# Mutating a minibinder against a DUF3263 domain-containing protein

The binder covered a largely helical surface of a DUF3263 domain-containing protein from *Segniliparus rotundus*, where leucine and aromatic side chains lay among arginines, a lysine and an aspartate. It was a helical minibinder of 93 residues.

Target sequence: MIAGMKNAFGLDPLSADRLAFERLWFKTGAGKESAIRARFGESPVAYFQALNRLLDDPAAYRADPVLVKRLRRLRSARERVRRAA

Starting binder: MKVTKEEKKEIKRLLELLQGPIGDPEEMVDNFIEYLKELFEVIKDPEEQKPQIDHIVRGIGKGPGEDLSPEEKKEAMERLFKLIMRIFKRNSQ

The predicted pose of the binder on its target:
């Protein structure tokens, strides 16, 4: 029963949907926040917190290593800019 | 990897059908093509490309496409899959 809540990579349906969304919206732009609200019904803050946790999940990396590596690089670049400031 | 203007236009049409009117469609299409270019550079083996492209297209087809019948959704997904495969094949020289 619980196993049906996760895909073959060990991702629940919501996490898989976040990755699918990020393939189309990984760059932050004027439309991304509106798309987040429309697709997930979440505030952008809540969405990005969940995305950050997902990026550290080995199941996400297994599901799409290309995307997850890119998203991790983007996160690390923002952290370097934040520390420099 | 090169994507022609005609190919980009068709990708845009198919993404708009499957995802609905969310955000800026030019931004969405540009992001997706950038992701595909990176995928092509990382996965060179045709045996790995095909199931990965299938996985990506299935994820897009699960989006909030609101007014498509199941048959219309399936056709759009199949067209998108074939289009991406053609682009990858043409660029695999």
């Amino acid at each position: 029963m619980i196993a049906g809540m996760k895909n073959a990579f060990g991702l629940d349906p919501l996490s898989a949907d976040r990755l699918a969304f990020e393939r189309l919206w990984f760059k932050t732009g004027a439309g991304k926040e509106s798309a987040i609200r429309a697709r997930f019904g979440e505030s952008p803050v809540a969405y990005f917190q969940a995305l950050n946790r997902l990026l550290d999940d080995p199941a996400a990396y297994r599901a799409d290593p290309v995307l997850v590596k890119r998203l991790r690089r983007l996160r690390s670049a923002r952290e370097r800019v934040r520390r420099a400031a | 990897m090169k994507v022609t203007k005609e190919e980009k236009k068709e990708i845009k049409r198919l993404l708009e059908l499957l995802q609905g009117p969310i955000g800026d469609p030019e931004e969405m299409v540009d992001n997706f093509i950038e992701y595909l270019k990176e995928l092509f550079e990382v996965i060179k083996d045709p045996e790995e490309q095909k199931p990965q492209i299938d996985h990506i297209v299935r994820g897009i087809g699960k989006g909030p496409g609101e007014d498509l019948s199941p048959e219309e959704k399936k056709e759009a997904m199949e067209r998108l899959f074939k289009l991406i495969m053609r682009i990858f094949k043409r660029n695999s020289q």

Every structure and outcome here was computed, and no binding was measured. Each trial mutated the binder and compared the variant with the best design so far.

## Trial 1: Q19Y

Gln19, in the binder's first helix, touched target Leu24 and hydrogen-bonded to Arg39. Replacing it with tyrosine was predicted to be helpful, and Q19Y was kept. Tyr19 preserved both interactions and also reached target Phe21. Its ring probably covered more nonpolar surface while its hydroxyl supplied a polar partner for the arginine.

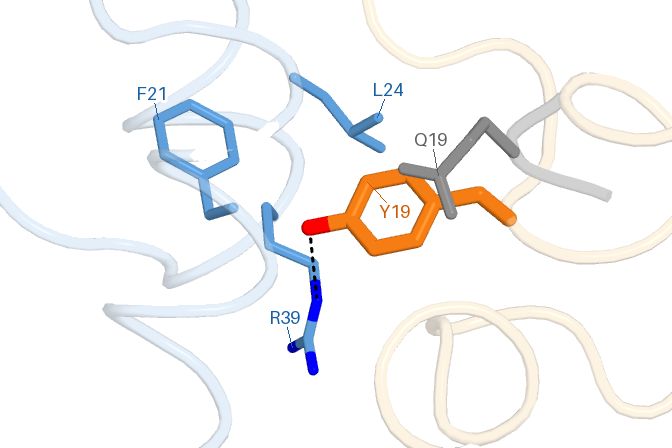
Q19Y beside target Phe21, Leu24 and Arg39, with the old side chain gray, the new one orange and target residues blue. Throughout, dashed lines are the polar contacts of just the one model drawn; the description keeps to bonds found in a majority of the models.

## Trial 2: L15V+E27K+Y35F

Leu15, in the first helix, touched target Leu24. In the second helix, Glu27 lay against target Trp25, while Tyr35 met Arg23 and Leu67 and hydrogen-bonded to Asp64. The combination was predicted to be very harmful and was discarded. Val15 still reached Leu24, but Lys27 found no steady partner, and Phe35, lacking a hydroxyl, lost Asp64. That missing bond was a plausible cause, though it was not tested alone.

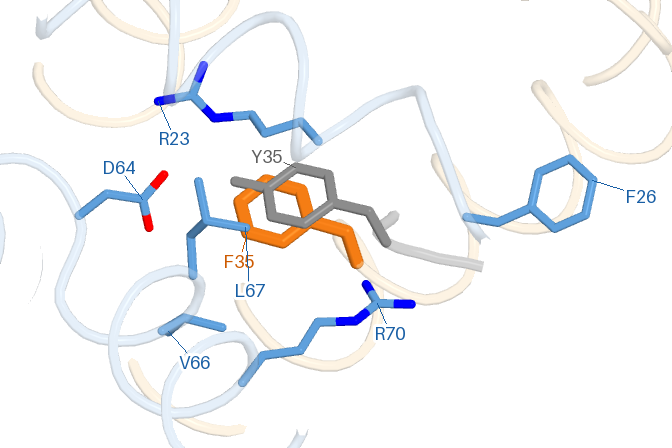
Y35F amid target Arg23, Asp64 and Leu67.

## Trial 3: M28V

Met28, in the second helix, rested against target Leu24 and Trp25. Valine here was predicted to be strongly harmful and was rejected. It touched the same residues, but binder Ile22 lost target Ala38, and binder His55 lost its hydrogen bond to Arg23. A short, branched side chain may have filled this space less well than flexible methionine.

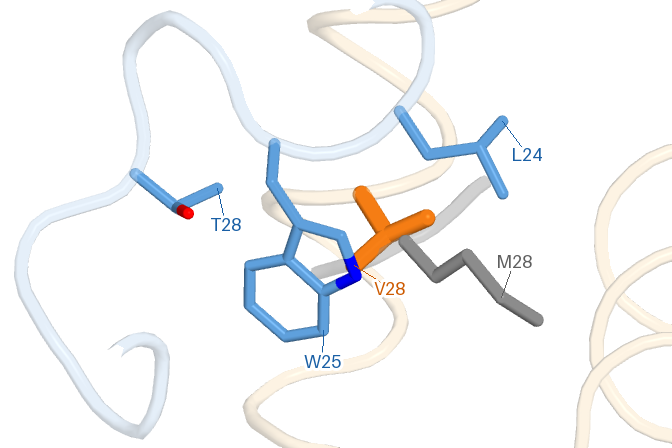
M28V next to target Leu24 and Trp25.

## Trial 4: E27R+N31L+E34V

Along the second helix, Glu27 touched target Trp25, Asn31 met Leu24, Phe26 and Lys27, and Glu34 touched Phe26 and formed salt bridges with Lys27 and Arg70. Predicted to be very harmful, the set was dropped. No reliable binding arrangement emerged, so new contacts could not be read. Replacing polar Asn31 and acidic Glu34 with hydrocarbon side chains may have suited this positively charged patch poorly.

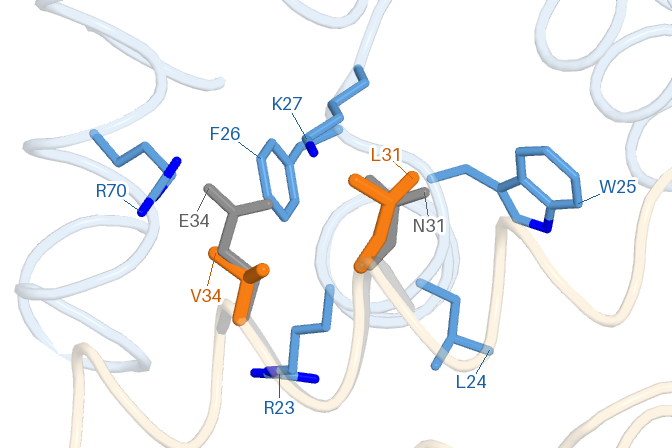
N31L+E34V laid onto the earlier design's pose, near target Leu24, Phe26, Lys27 and Arg70.

## Trial 5: E38L+H55Y

Glu38, in the second helix, touched target Val66 and formed salt bridges with Arg70 and Arg73. His55, in the third, touched target Phe9 and hydrogen-bonded to Arg23. The pair was predicted to be helpful and joined Q19Y in the best design so far. Leu38 lay against Arg70, and Tyr55 against Phe9, Arg23 and Ala63. Nonpolar contact may have made up for the lost polar bonds, but neither mutation could be credited separately.

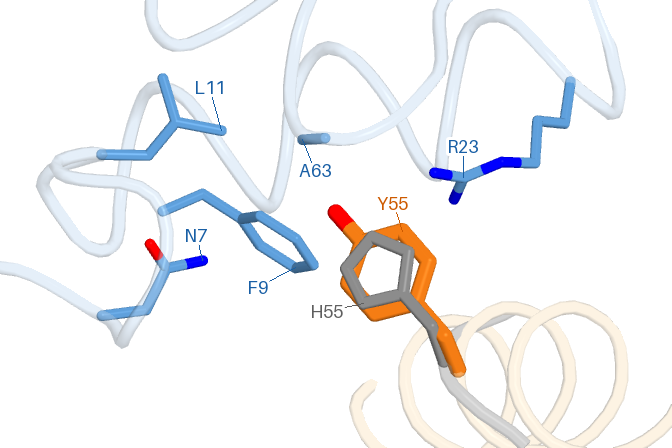
H55Y with target Phe9, Arg23 and Ala63.

## Trial 6: E27R+L38M+Y55N

Binder Glu27 touched target Trp25, while the newly installed Leu38 met Arg70 and Tyr55 met Phe9, Arg23 and Ala63. This combination was also predicted to be helpful, and all three mutations were carried forward. Arg27 reached Ala30 as well as Trp25, and Met38 added Phe26. Asn55 only grazed its neighbours, but binder Gln52 gained a hydrogen bond to target Asp64. The long, flexible side chains at 27 and 38 may have fitted the surface better.

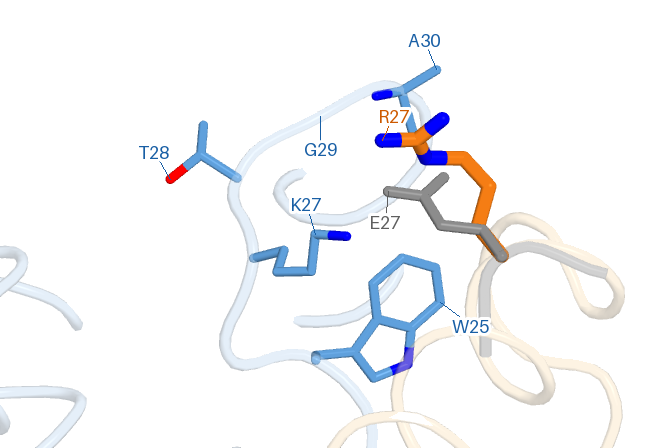
E27R beside target Trp25 and Ala30.

## Trial 7: I11L+M38E+Q52Y

Ile11, in the first helix, had no steady target contact. Met38 touched target Phe26 and Arg70, and Gln52, in the third helix, hydrogen-bonded to Asp64. Together the mutations were predicted to be very harmful, and none was kept. Leu11 still made no lasting contact. Glu38 paired with Arg70 but lost Phe26, and Tyr52 traded the Asp64 bond for contact with Phe9, Ala63 and Pro65. Either exchange could have been costly.

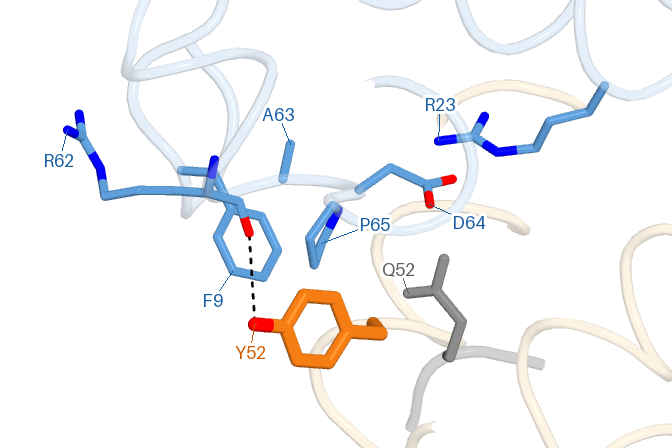
Q52Y near target Phe9, Ala63, Asp64 and Pro65.

## Trial 8: N31L+G59Y

Binder Asn31 now touched target Leu24, Trp25 and Lys27, hydrogen-bonding to the backbone of the last. Gly59, in the third helix, lay only loosely near target Ala20. The variant was set aside, its mutations predicted to be severely harmful. The model could not place it with confidence. Leucine's side chain could not make that hydrogen bond, and tyrosine may have been too bulky for glycine's place.

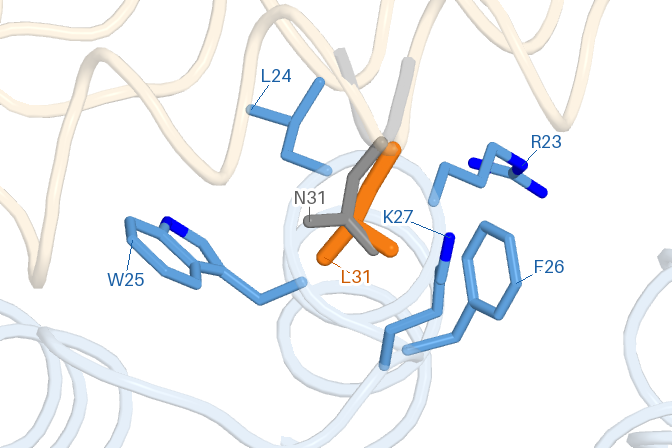
N31L laid onto the earlier design's pose, beside target Leu24, Trp25 and Lys27.

## Trial 9: M28V

In the updated binder, Met28 still lay against target Leu24 and Trp25. Valine was again predicted to be very harmful, so methionine stayed. Val28 kept both partners, but binder Ile22 lost target Ala35 and Ala38, and binder Arg27 lost Trp25. The repeated result suggested that methionine helped seat the surrounding interface.

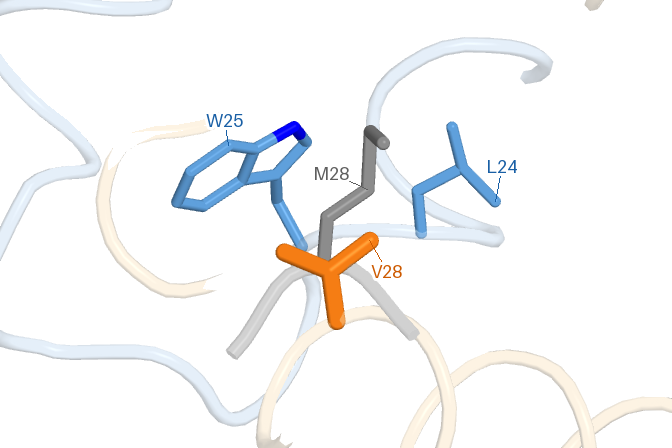
M28V against target Leu24 and Trp25.

## Trial 10: V29A+M38E

Val29, in the second helix, had no steady target partner, whereas Met38 touched target Phe26 and Arg70. The pair, predicted to be strongly harmful, was not adopted. Ala29 made no steady contact either, and Glu38 formed salt bridges with Arg70 and Arg73 but lost Phe26. Charge pairing may have been a poor substitute for methionine's fit, although shrinking Val29 could also have loosened the binder's own fold.

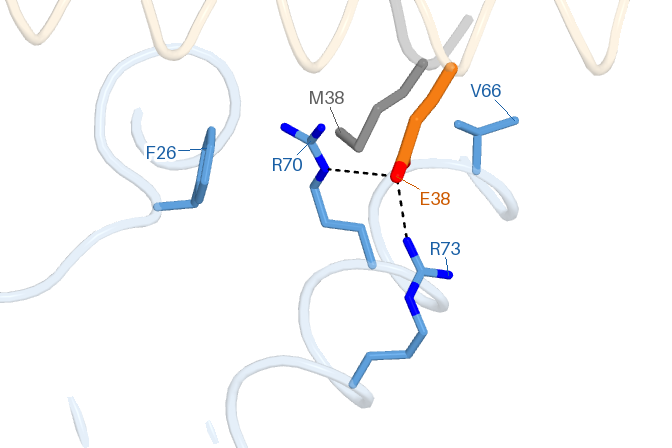
M38E among target Phe26, Arg70 and Arg73.

## Trial 11: G23N+D24N+Q52F

In the binder's loop after the first helix, Gly23 and Asp24 only skimmed the target around Trp25 and Gly31. Gln52 hydrogen-bonded to target Asp64. These mutations were predicted to be very harmful and were abandoned. The asparagines remained peripheral, Phe52 touched Pro65 instead of bonding to Asp64, and binder Ile22 lost target Ala35 and Ala38. A reshaped loop or the missing bond might have been responsible.

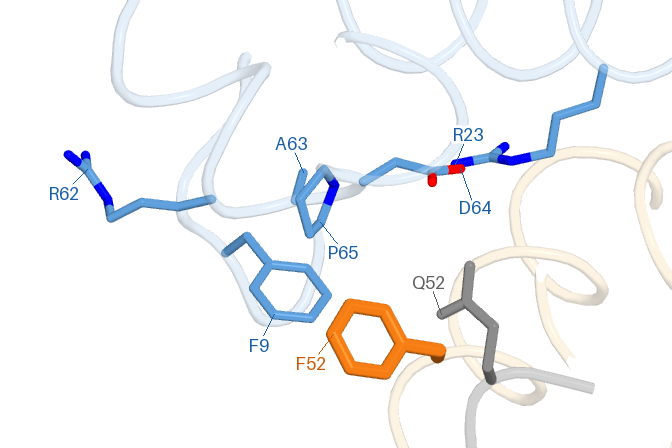
Q52F beside target Asp64 and Pro65.

## Trial 12: I22G+F32Y+L39A

Ile22, in that loop, covered target Ala35 and Ala38. In the second helix, Phe32 touched target Leu24, and Leu39 brushed Val66. The prediction was that the set would be very harmful, and it was rejected. Gly22 made only faint contact, Tyr32 touched Arg23 as well as Leu24, and Ala39 stayed marginal. Removing isoleucine's cover from the target alanines was one likely cost, though the other mutations may have contributed.

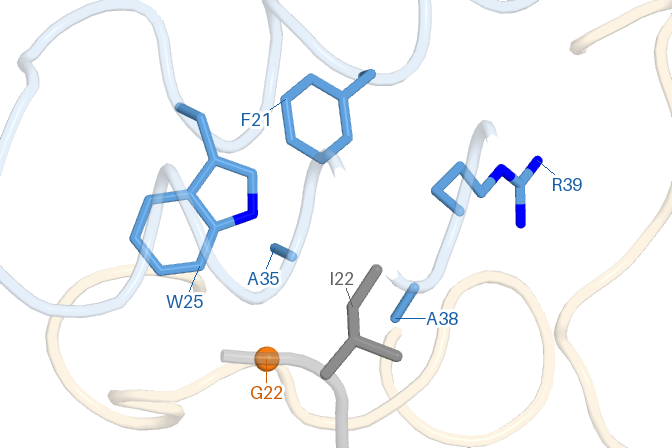
I22G near target Trp25, Ala35 and Ala38.

## Trial 13: M38L

Binder Met38 lay against target Phe26 and Arg70. Returning to leucine alone was predicted to be strongly harmful, and methionine was retained. Leu38 touched Val66 and Arg70 but not Phe26. This isolated one part of trial 6 and suggested that being nonpolar was not enough: methionine's unbranched chain apparently reached a ring that leucine missed.

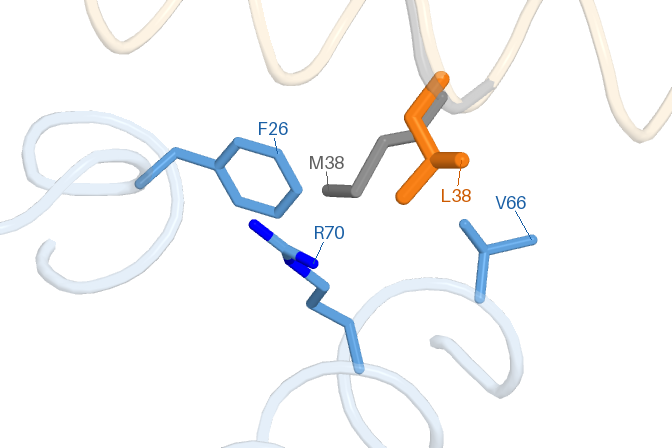
M38L with target Phe26, Val66 and Arg70.

## Trial 14: K5E

Lys5, early in the first helix, made no steady contact with the target. Reversing its charge was predicted to be harmful, though less so than the other rejected mutations, and lysine stayed. Glu5 also lacked a target partner, yet binder Tyr35 and Gln52 each lost an interaction with target Asp64. The contacts did not explain this distant effect.

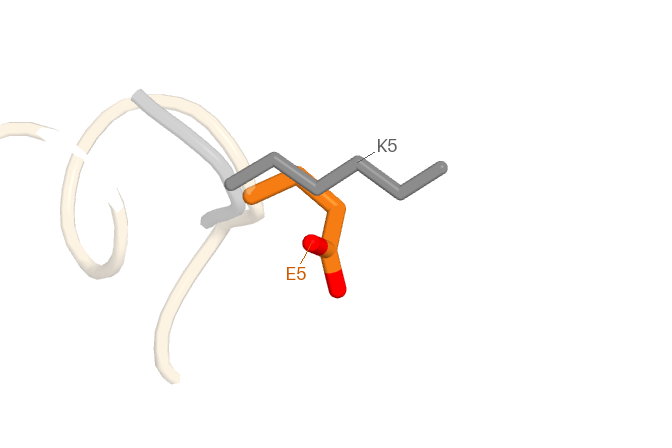
K5E, with no target residue close enough to be drawn.

## Trial 15: E34W+Y35R+L39I

Binder Glu34 touched target Phe26 and formed salt bridges with Lys27 and Arg70. Tyr35 met Arg23 and Leu67 and hydrogen-bonded to Asp64, while Leu39 brushed Val66. The combination was predicted to be severely harmful and was discarded. No dependable complex was modelled. Removing an acid and adding an arginine beside positively charged target residues may have been unfavorable.

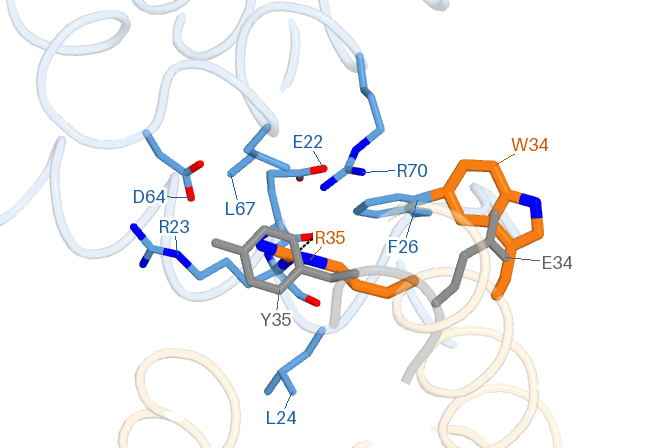
E34W+Y35R near target Arg23, Phe26, Asp64 and Arg70.

## Trial 16: L15F

Binder Leu15 touched target Leu24. Phenylalanine in its place was predicted to be very harmful and was not kept. Phe15 still met Leu24, and some contacts appeared elsewhere, but binder Tyr19, Ile22 and Arg27 lost target Phe21, Ala35 and Trp25, respectively. The larger ring may have nudged the binder out of position.

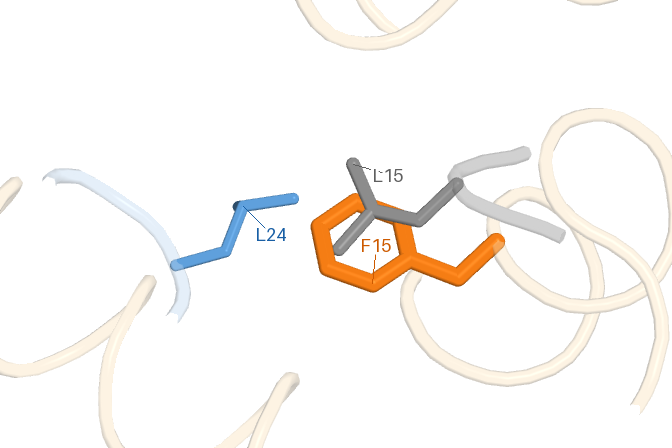
L15F beside target Leu24.

## Trial 17: Y35L

Binder Tyr35 lay against target Arg23 and Leu67 and hydrogen-bonded to Asp64. Leucine, predicted to be strongly harmful, was rejected. The binder's placement became uncertain, leaving no trustworthy contacts. Together with the phenylalanine and arginine variants, this suggested that the site favored a ring tipped with a hydroxyl, although only leucine was tested alone.

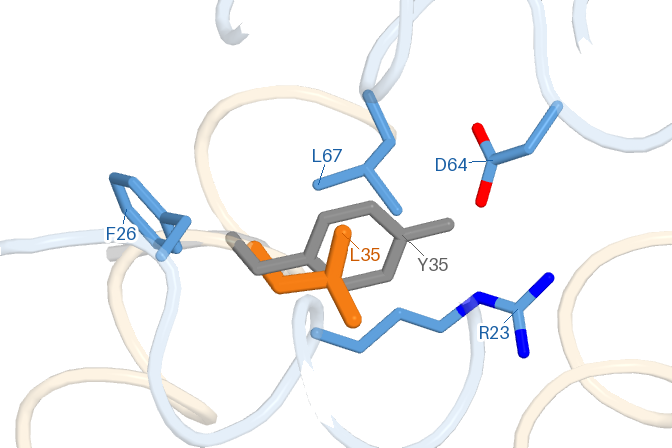
Y35L laid onto the earlier design's pose, near target Arg23, Asp64 and Leu67.

## What this target wants from a binder

The best design overall came from trial 6 and differed from the start by Q19Y+E27R+E38M+H55N. It was predicted to be a large improvement, with a confidently modelled interface.

Final binder: MKVTKEEKKEIKRLLELLYGPIGDPERMVDNFIEYLKMLFEVIKDPEEQKPQIDNIVRGIGKGPGEDLSPEEKKEAMERLFKLIMRIFKRNSQ

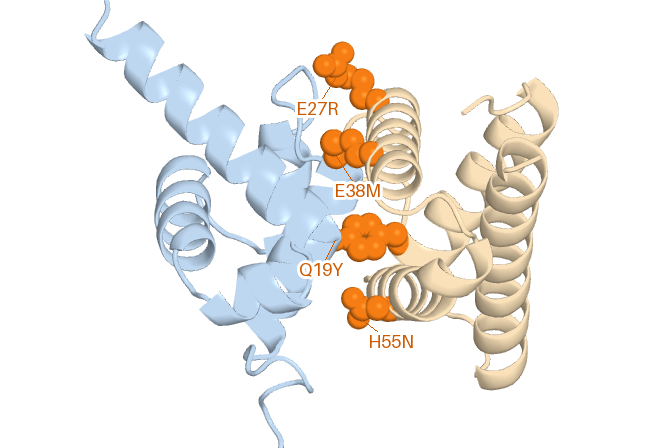
The whole final complex, with the target pale blue, the binder pale orange and side chains that differ from the start as orange spheres.

The predictions favored a close nonpolar fit around target Leu24 and Trp25, supplied by binder Leu15, Met28 and Phe32. They favored tyrosine at binder position 19, bridging target Phe21 and Arg39; tyrosine at 35, bonding to Asp64; and methionine at 38, spanning Phe26 and Arg70.

Other preferences rested only on combined mutations. These were nonpolar Ile22 over the target's alanines, long Arg27 along Trp25, hydrogen-bonding Asn31 and Gln52, and acidic Glu34 between target Lys27 and Arg70.

The predictions argued against replacing the methionines with branched side chains, enlarging Leu15, reversing the charge of Lys5, or removing the polar groups at binder positions 31, 34, 35 and 52. A mutation that kept its own contacts could still be predicted to be harmful, often while neighbouring residues lost theirs.